Nanobody edits against a Streptomyces thioredoxin family protein

The target was a thioredoxin family protein from Streptomyces, possibly a single domain of it: MGTTDHRHVESLNSPGMIDLTELDTFYAVTQLERLSIWFFDADWCGPCRLVHVRYRNLAEHYGDQVLFYRVAVDDVPEICEALHVQQIPSTFAYRMGEALDWPWPGFSAATTQEDYQGWIDKHL

The starting nanobody, numbered sequentially rather than by an antibody scheme, was: QVQLVESGGALVQPGGSLRLSCAASGFISGALQLRWYRQAPGKEREWVAGMNVYLGKTSYEDSVKGRFTISRDDARNTVYLQMNSLKPEDTAVYYCNVQNLRSYWGQGTQVTVSS

Structure prediction before any mutation:
């Protein structure tokens, strides 16, 4: 009876954002050909809650085409220190190890779902 | 804050060698990308060499392949560009660039290749 090493690893089955728990995940995912969006927040941050809802809606809309990560600064302060996070909310976008110019790094009341989708569609 | 200071630029003859250094005040081990750019008078800044830190992979602009080598020393927080077989068209101000969540630039160091 042989032992097989092959495991079928299913994709993340998340309808929303993925919580970052390890620094190596940030480095590995940002290298992917798939676009990844990184949202830094905290539960006590009022503006962050509104931005979080917007990004959750985007994550649902794009499914597996785009990876949306949440980095909760209170849950992983050592990771945020290593990445030199200076303010919240903040958002960064990456593809193949390159930073992309995400136009809304902080809170903006005027930004719409169509604005976000317009930018993302151009960078898919 | 990350501050970058380039050094090692000089006047050299064609065929000569130089090693540029980029001293960082922060941690380059936490960077995604390390890069060198150059800007000749009257021209736009152009990419020269890069290193993907996580993968350890290096890449070069075609005109410098085989002549230039990017490297790093994590203990010294320093990025290097070894430049061999220098040509007059390599004359430029050379800039170090470090990318983590944000992009940081040095002020540049002048390399002049002339007989």
């Amino acid at each position: 009876m042989g032992t097989t090493d092959h495991r079928h690893v299913e994709s993340l089955n998340s309808p929303g954002m993925i919580d970052l728990t390890e620094l190596d995940t940030f480095y590995a995912v940002t290298q992917l050909e798939r676009l990844s969006i990184w949202f830094f927040d905290a539960d006590w941050c009022g503006p962050c809650r509104l931005v979080h809802v917007r990004y959750r809606n985007l994550a649902e809309h794009y499914g597996d085409q785009v990876l949306f990560y949440r980095v909760a600064v209170d849950d992983v302060p050592e990771i945020c220190e290593a990445l030199h996070v200076q303010q919240i909310p903040s958002t960064f976008a990456y593809r193949m190890g390159e930073a992309l110019d995400w136009p809304w790094p902080g809170f903006s009341a005027a930004t719409t779902q169509e604005d976000y989708q317009g930018w993302i569609d151009k960078h898919l | 804050q990350v501050q970058l200071v380039e050094s090692g630029g000089a006047l050299v003859q064609p065929g000569g060698s130089l090693r540029l250094s980029c001293a960082a005040s922060g941690f380059i081990s936490g960077a995604l990308q390390l890069r060198w750019y150059r800007q000749a008078p009257g021209k736009e800044r152009e990419w020269v060499a890069g290193m993907n830190v996580y993968l350890g992979k290096t890449s070069y602009e075609d005109s410098v392949k085989g002549r230039f080598t990017i490297s790093r020393d994590d203990a010294r927080n320093t990025v290097y560009l070894q430049m061999n077989s220098l040509k007059p068209e390599d004359t430029a101000v050379y800039y170090c660039n470090v990318q983590n969540l944000r992009s940081y630039w040095g002020q540049g160091t002048q390399v002049t290749v002339s007989s």

All structures and binding outcomes described here were predicted by computation, and none was measured.

Trial 1 examined Ala31→Leu/Tyr54→Val, and the result was a predicted loss in binding relative to the starting design, the first incumbent. The edits enlarged a small CDR1 side chain and removed an aromatic ring from CDR2. Neither design could be placed on the target with confidence, so no contacts explained the difference.

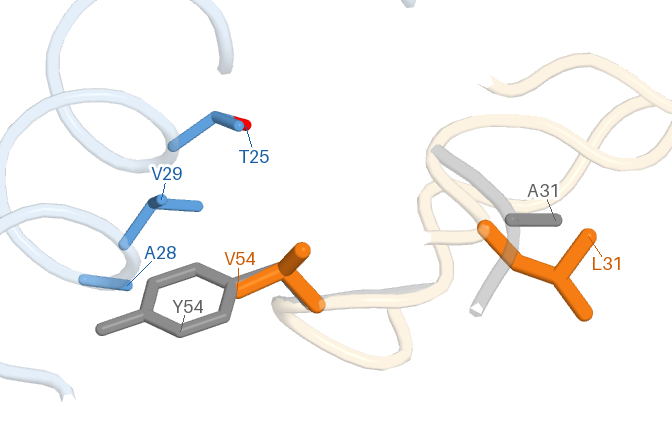
Ala31→Leu/Tyr54→Val near target Thr25, Ala28 and Val29, with the old binder laid onto the new pose, old side chains in gray, new ones in orange and target residues in blue. Here and below, any dashes link polar atoms that lie close in one sampled model; only those that persist from model to model count as bonds in the text.

Introduced into the incumbent in trial 2, Asn52→Lys/Leu101→Pro produced a loss in predicted binding. Lysine added a positive charge to CDR2, while proline constrained CDR3 and removed a backbone NH. The binding position remained uncertain, leaving the cause unclear.

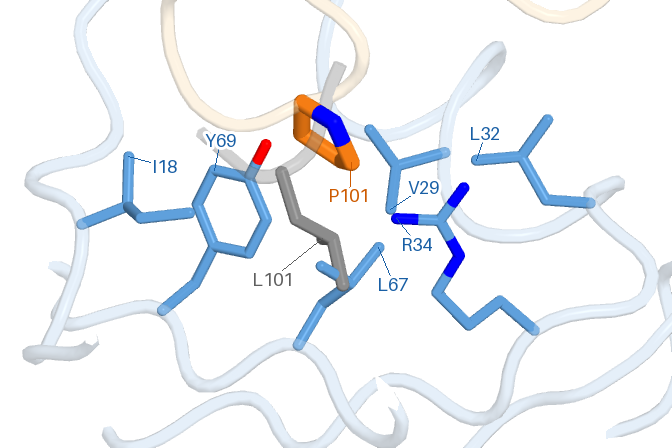
Asn52→Lys/Leu101→Pro, shown at position 101 near target Val29, Leu32 and Leu67, with the old binder laid onto the new pose.

In trial 3, Asn100→Val was predicted to strengthen binding greatly. With this single CDR3 edit the nanobody settled into a well-defined pose, in which its Val100 lay against target Leu83 and His84. A compact nonpolar side chain probably suited that surface better than an amide, which is costly to shield from water unless it finds hydrogen-bond partners. The variant became the incumbent.

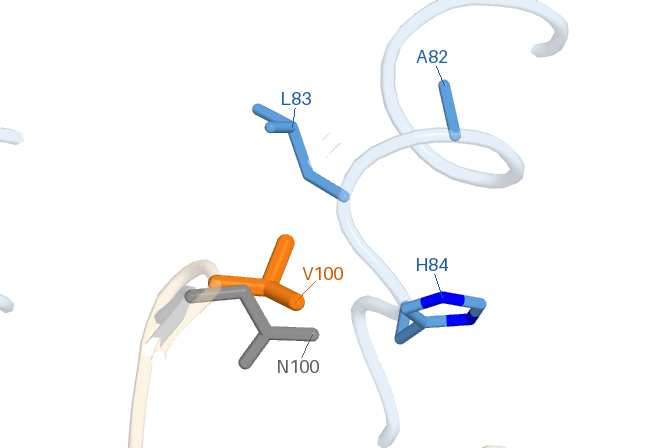
Asn100→Val beside target Ala82, Leu83 and His84.

Trial 4 came down to this: Asn52→Gly/Gln99→Tyr was expected to bind far worse than the incumbent. Binder Asn52 had hydrogen-bonded to target Gln31. Binder Gln99, in CDR3, had hydrogen-bonded to the backbone of target Gly97 and Ala99 and rested against the latter. The variant had no reliable pose. Glycine has no side chain to reach the target, and a rigid tyrosine ring may have fitted the target loop poorly, but the two effects could not be separated.

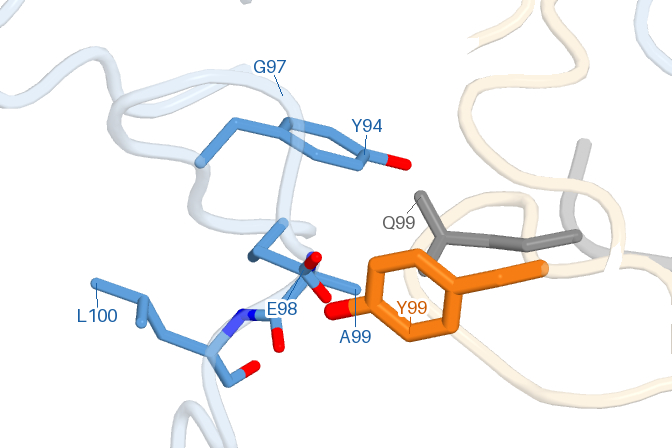
Asn52→Gly/Gln99→Tyr, shown at position 99 near target Tyr94, Gly97, Glu98 and Ala99, with the variant laid onto the earlier pose.

In trial 5, the Tyr54→Arg/Gln99→Met variant's predicted affinity fell sharply. The ring of binder Tyr54 had covered target Tyr27, Ala28 and Gln31 along a helix, a patch that a flexible, charged arginine might cover less well. Methionine kept roughly the length of Gln99 but lacked its hydrogen-bonding amide. Again no dependable pose emerged, and either edit could have been responsible.

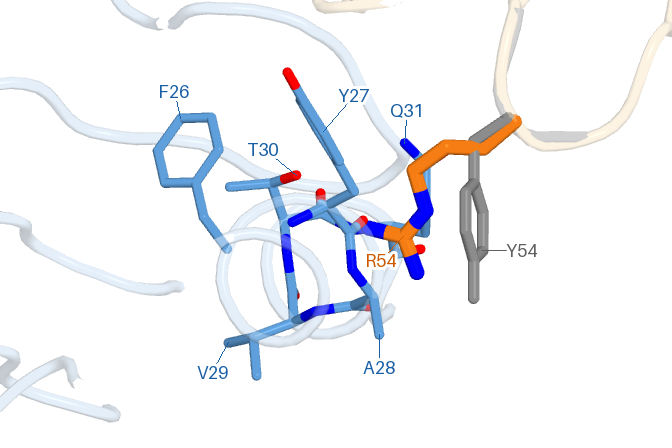
Tyr54→Arg/Gln99→Met, shown at position 54 near target Tyr27, Ala28 and Gln31, with the variant laid onto the earlier pose.

The verdict on Val100→Ser in trial 6 was that it seemed to hurt predicted binding. Serine made a backbone hydrogen bond to target Tyr94 but gave up valine's packing against Leu83 and His84. Its binder neighbours also changed: Leu101 lost its own backbone bond to Tyr94, and Gln99 lost its bonds to the target loop. Since both asparagine and serine fared worse than valine, a nonpolar side chain here probably helped seat CDR3.

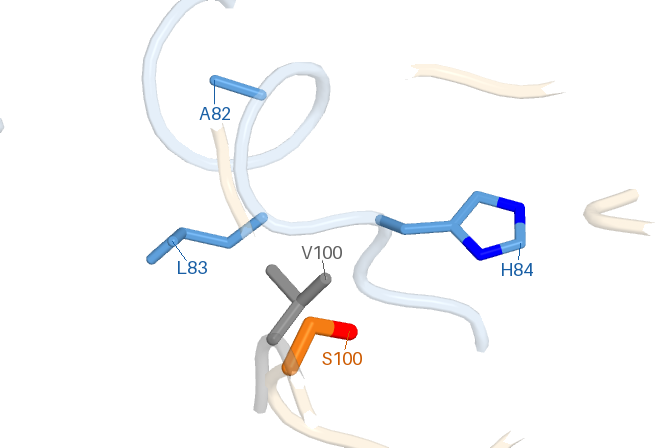
Val100→Ser beside target Ala82, Leu83 and His84.

Trial 7 examined Gln33→Lys/Arg35→Ile in CDR1, and the result was a predicted loss relative to the incumbent. Binder Gln33 had touched target Gly97 and hydrogen-bonded to its backbone, while Arg35 had formed a salt bridge with target Glu98. In the variant, Lys33 took over the salt bridge and Ile35 made no lasting contact. Binder Ser29 gained a backbone bond to target Tyr27, but Gln99 lost its hold on the target loop. Relocating the positive charge apparently did not make up for the contacts surrendered.

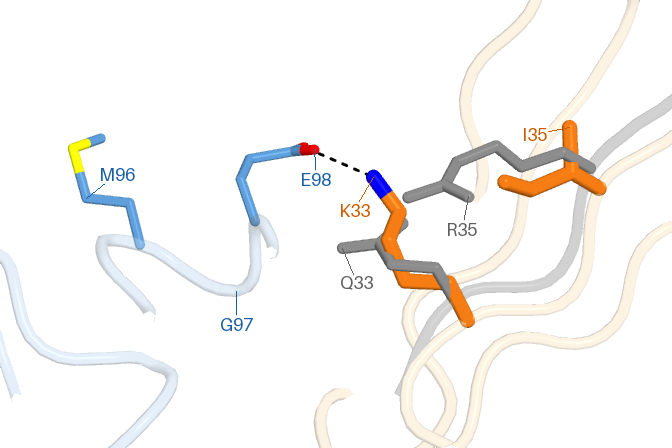
Gln33→Lys/Arg35→Ile beside target Met96, Gly97 and Glu98.

Introduced into the incumbent in trial 8, Gln33→Arg/Asn52→Leu produced a large loss in predicted binding. Arg33 bonded to the backbone of target Met96 and Gly97 and paired with Glu98. Leu52 replaced a hydrogen bond to target Gln31 with simple packing, and binder Leu55 also came to rest on that residue. Elsewhere, binder Leu32 lost contact with target Phe26, Tyr54 with Gln31, and Gln99 its bond to Ala99. The new polar contacts may have come at the expense of the surrounding fit.

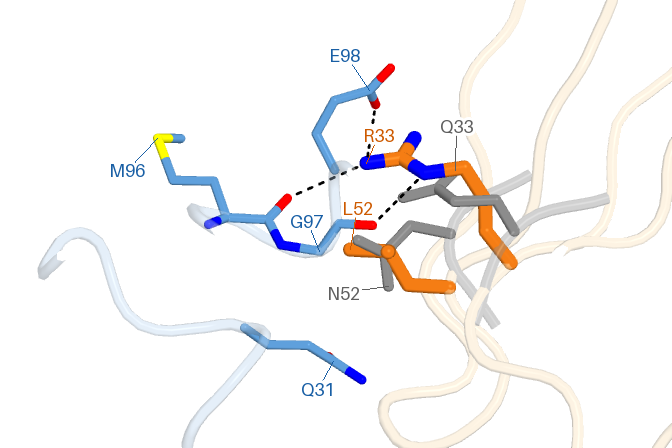
Gln33→Arg/Asn52→Leu beside target Gln31, Met96, Gly97 and Glu98.

In trial 9, Tyr54→Phe/Leu101→Asn was predicted to weaken binding severely. Binder Leu101 had sat in a hydrophobic pocket formed by target Phe26, Phe40, Leu83, Val85 and Phe92, with its backbone bonded to Tyr94. The variant could not be placed reliably. An amide among those nonpolar side chains seemed the likelier cause, because Phe54 kept its ring and lost only a hydroxyl, but neither edit was tested alone.

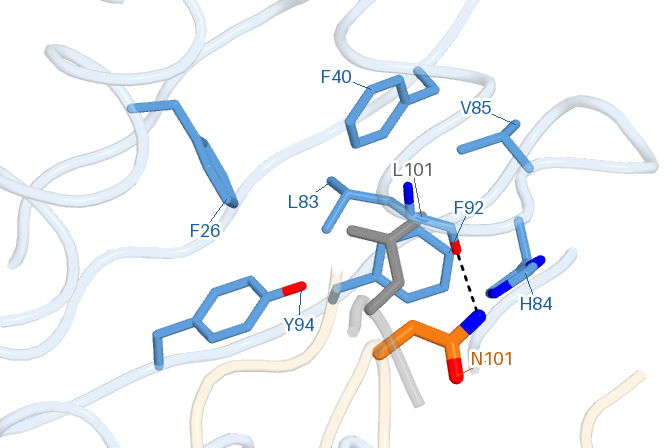
Tyr54→Phe/Leu101→Asn, shown at position 101 among target Phe26, Phe40, Leu83, Val85, Phe92 and Tyr94.

Trial 10 came down to this: Arg102→Gln/Tyr104→Trp was expected to bind better than the incumbent. At the end of CDR3, binder Arg102 had lain against target Phe92, whereas Gln102 only grazed Phe92 and Gln86. Tyr104 had merely brushed target His84 and Gln86, whereas Trp104 packed against Gln86. The broader ring may have helped, as may removing a charge beside the hydrophobic pocket. Binder Gln99 lost both bonds to the target backbone, which suggested they were dispensable. Both edits were carried forward.

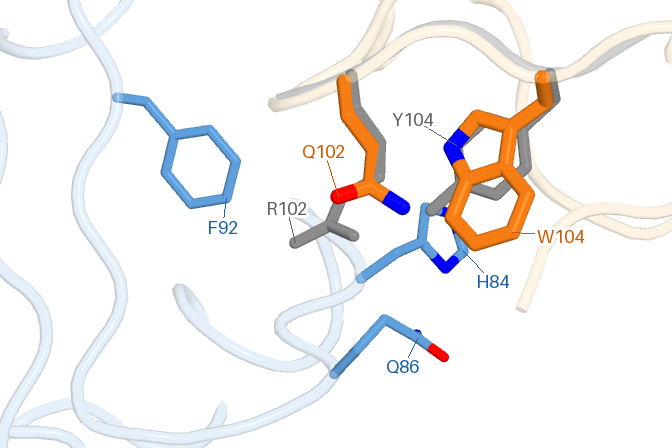
Arg102→Gln/Tyr104→Trp beside target His84, Gln86 and Phe92.

In trial 11, the Gln99→Phe/Gln102→Ile variant's predicted affinity dropped steeply. Binder Gln99 had by then only a faint contact with target Ala99, and Phe99 spread across Tyr94, Glu98 and Ala99. Ile102 just reached target Phe92 and no longer touched Gln86. Binder Ser29 and Gln33 gained hydrogen bonds to target Tyr27 and Glu98, respectively. These contacts did not explain so large a loss, although tyrosine, methionine and phenylalanine at position 99 had each now appeared in a much poorer variant.

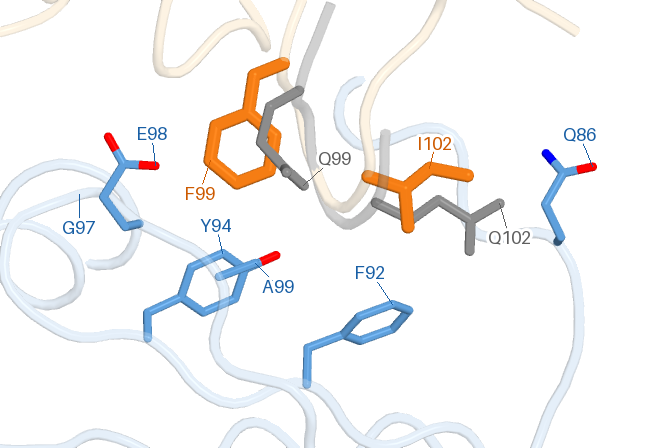
Gln99→Phe/Gln102→Ile beside target Gln86, Phe92, Tyr94, Glu98 and Ala99.

The verdict on Ala31→Gly/Leu32→Ser in trial 12 was that it seemed to help predicted binding. Binder Gly31, like the alanine, only skimmed target Tyr27. Leu32 had packed against target Phe26, Tyr27 and Tyr94, and Ser32 kept none of this. However, binder Phe27 now lay against target Ala82 with a backbone bond to His84, and Ser29 met target Tyr27. Binder Val100 lost its packing on Leu83 and His84, and Leu101 its contact with Val85. The smaller residues plausibly let CDR1 settle differently against the target. The variant became the incumbent.

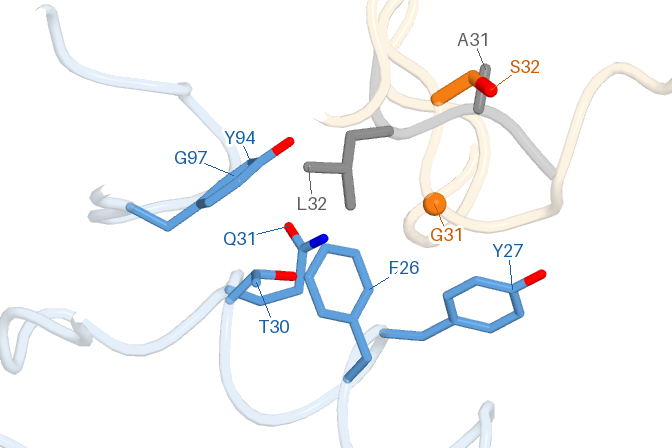
Ala31→Gly/Leu32→Ser beside target Phe26, Tyr27 and Tyr94.

Trial 13 examined Phe27→Tyr/Gly31→Val, and the result was a predicted loss relative to the incumbent. The binder's new Tyr27 kept neither the packing on target Ala82 nor the backbone bond to His84, and Val31 still hardly touched the target's Tyr27. Binder Ser32 replaced Ser29 against that target ring, Gln102 lost its packing on Gln86, and Gln99 regained its bonds to the target loop. Either the added hydroxyl or the less flexible valine may have undone the CDR1 arrangement.

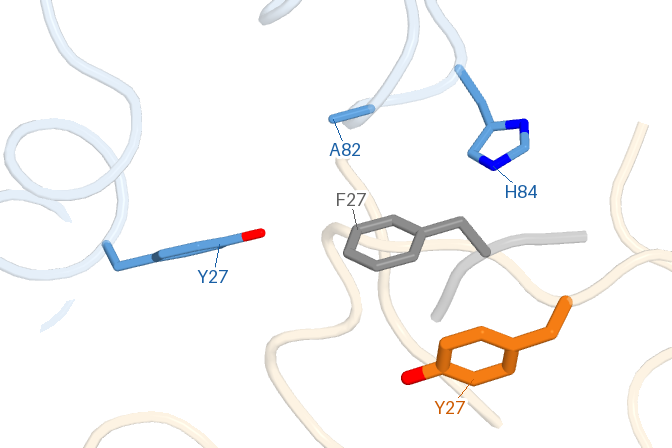
Phe27→Tyr/Gly31→Val beside target Tyr27, Ala82 and His84.

Introduced into the incumbent in trial 14, Leu55→Asn/Ser103→Asn produced no net change in predicted binding. Binder position 55, in CDR2, made only glancing contact with target Gln31 before and after, and position 103, in CDR3, had no consistent partner. Binder Gln33 gained packing on target Glu98 and Gln99 a bond to the backbone of Ala99, without evident benefit. The incumbent was retained.

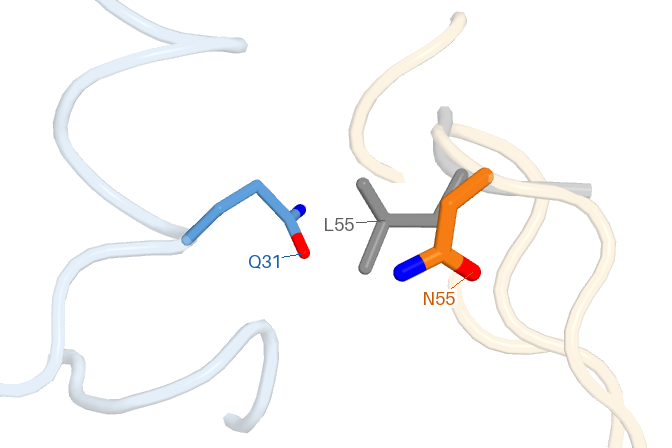
Leu55→Asn/Ser103→Asn, shown at position 55 beside target Gln31.

In trial 15, Tyr54→Arg/Leu101→Met was predicted to weaken binding greatly. The edits altered both the binder's ring on target Tyr27, Ala28 and Gln31 and its leucine in the hydrophobic pocket, and no trustworthy pose remained. Methionine is nonpolar but longer and unbranched, so it may have fitted the pocket less well. However, Arg54 had also accompanied the large loss in trial 5 and might have accounted for this one alone.

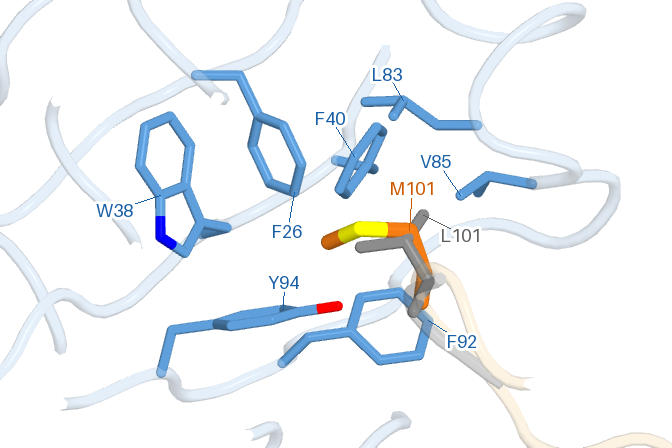
Tyr54→Arg/Leu101→Met, shown at position 101 among target Phe26, Phe40, Leu83, Phe92 and Tyr94.

Trial 16 came down to this: Leu55→Asn alone was expected to bind about as well as the incumbent. The asparagine, like the leucine, only brushed target Gln31, while binder Gln33 gained packing on target Glu98 and Val100 on Phe26. Together with trial 14, this suggested that positions 55 and 103 lay too far toward the edge to matter much. The edit was not kept.

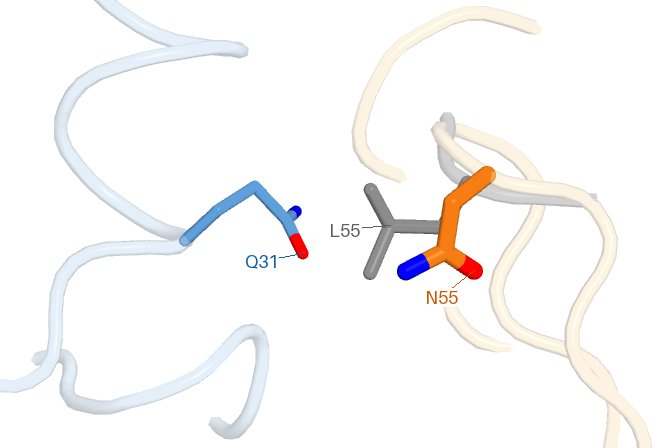
Leu55→Asn beside target Gln31.

The best design overall came from trial 12 and carried Ala31→Gly/Leu32→Ser/Asn100→Val/Arg102→Gln/Tyr104→Trp. It had a confidently modelled interface and was predicted to bind far better than the start. Its sequence was: QVQLVESGGALVQPGGSLRLSCAASGFISGGSQLRWYRQAPGKEREWVAGMNVYLGKTSYEDSVKGRFTISRDDARNTVYLQMNSLKPEDTAVYYCNVQVLQSWWGQGTQVTVSS

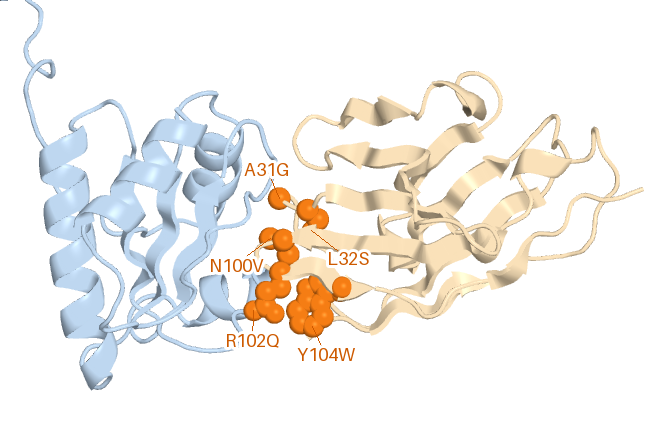
The whole final complex, with the target in pale blue, the binder in pale orange and side chains that differ from the start as orange spheres.

The predictions favored a binder with a hydrophobic CDR3 centre. Leu101 filled the pocket of target Phe26, Phe40, Leu83 and Phe92 and bonded through its backbone to Tyr94. Valine at binder position 100 gave the clearest single-edit gain, although its direct packing did not persist in the final design. Neutral Gln102 lay on target Gln86 and Phe92, with the large ring of Trp104 also on Gln86.

Around that centre, the predictions favored aromatic side chains at binder Phe27, against target Ala82, and Tyr54, against target Tyr27, Ala28 and Gln31. They also favored the small pair Gly31 and Ser32, with neighbouring Ser29 and Gly30 meeting target Tyr27. Polar binder residues matched the polar parts of the site: Gln33 with the Gly97 backbone, Arg35 with Glu98, and Asn52 with Gln31. Framework residues Gln1 and Val2 added contacts with target His84.

The predictions argued against asparagine or serine at binder position 100. More tentatively, since the edits came in pairs, they argued against replacing Leu101, Tyr54, Asn52, Arg35 or Phe27, adding positive charge at position 33, or putting an aromatic or nonpolar side chain at 99. Positions 55 and 103 tolerated asparagine, and additional contacts alone were no guarantee of better predicted binding.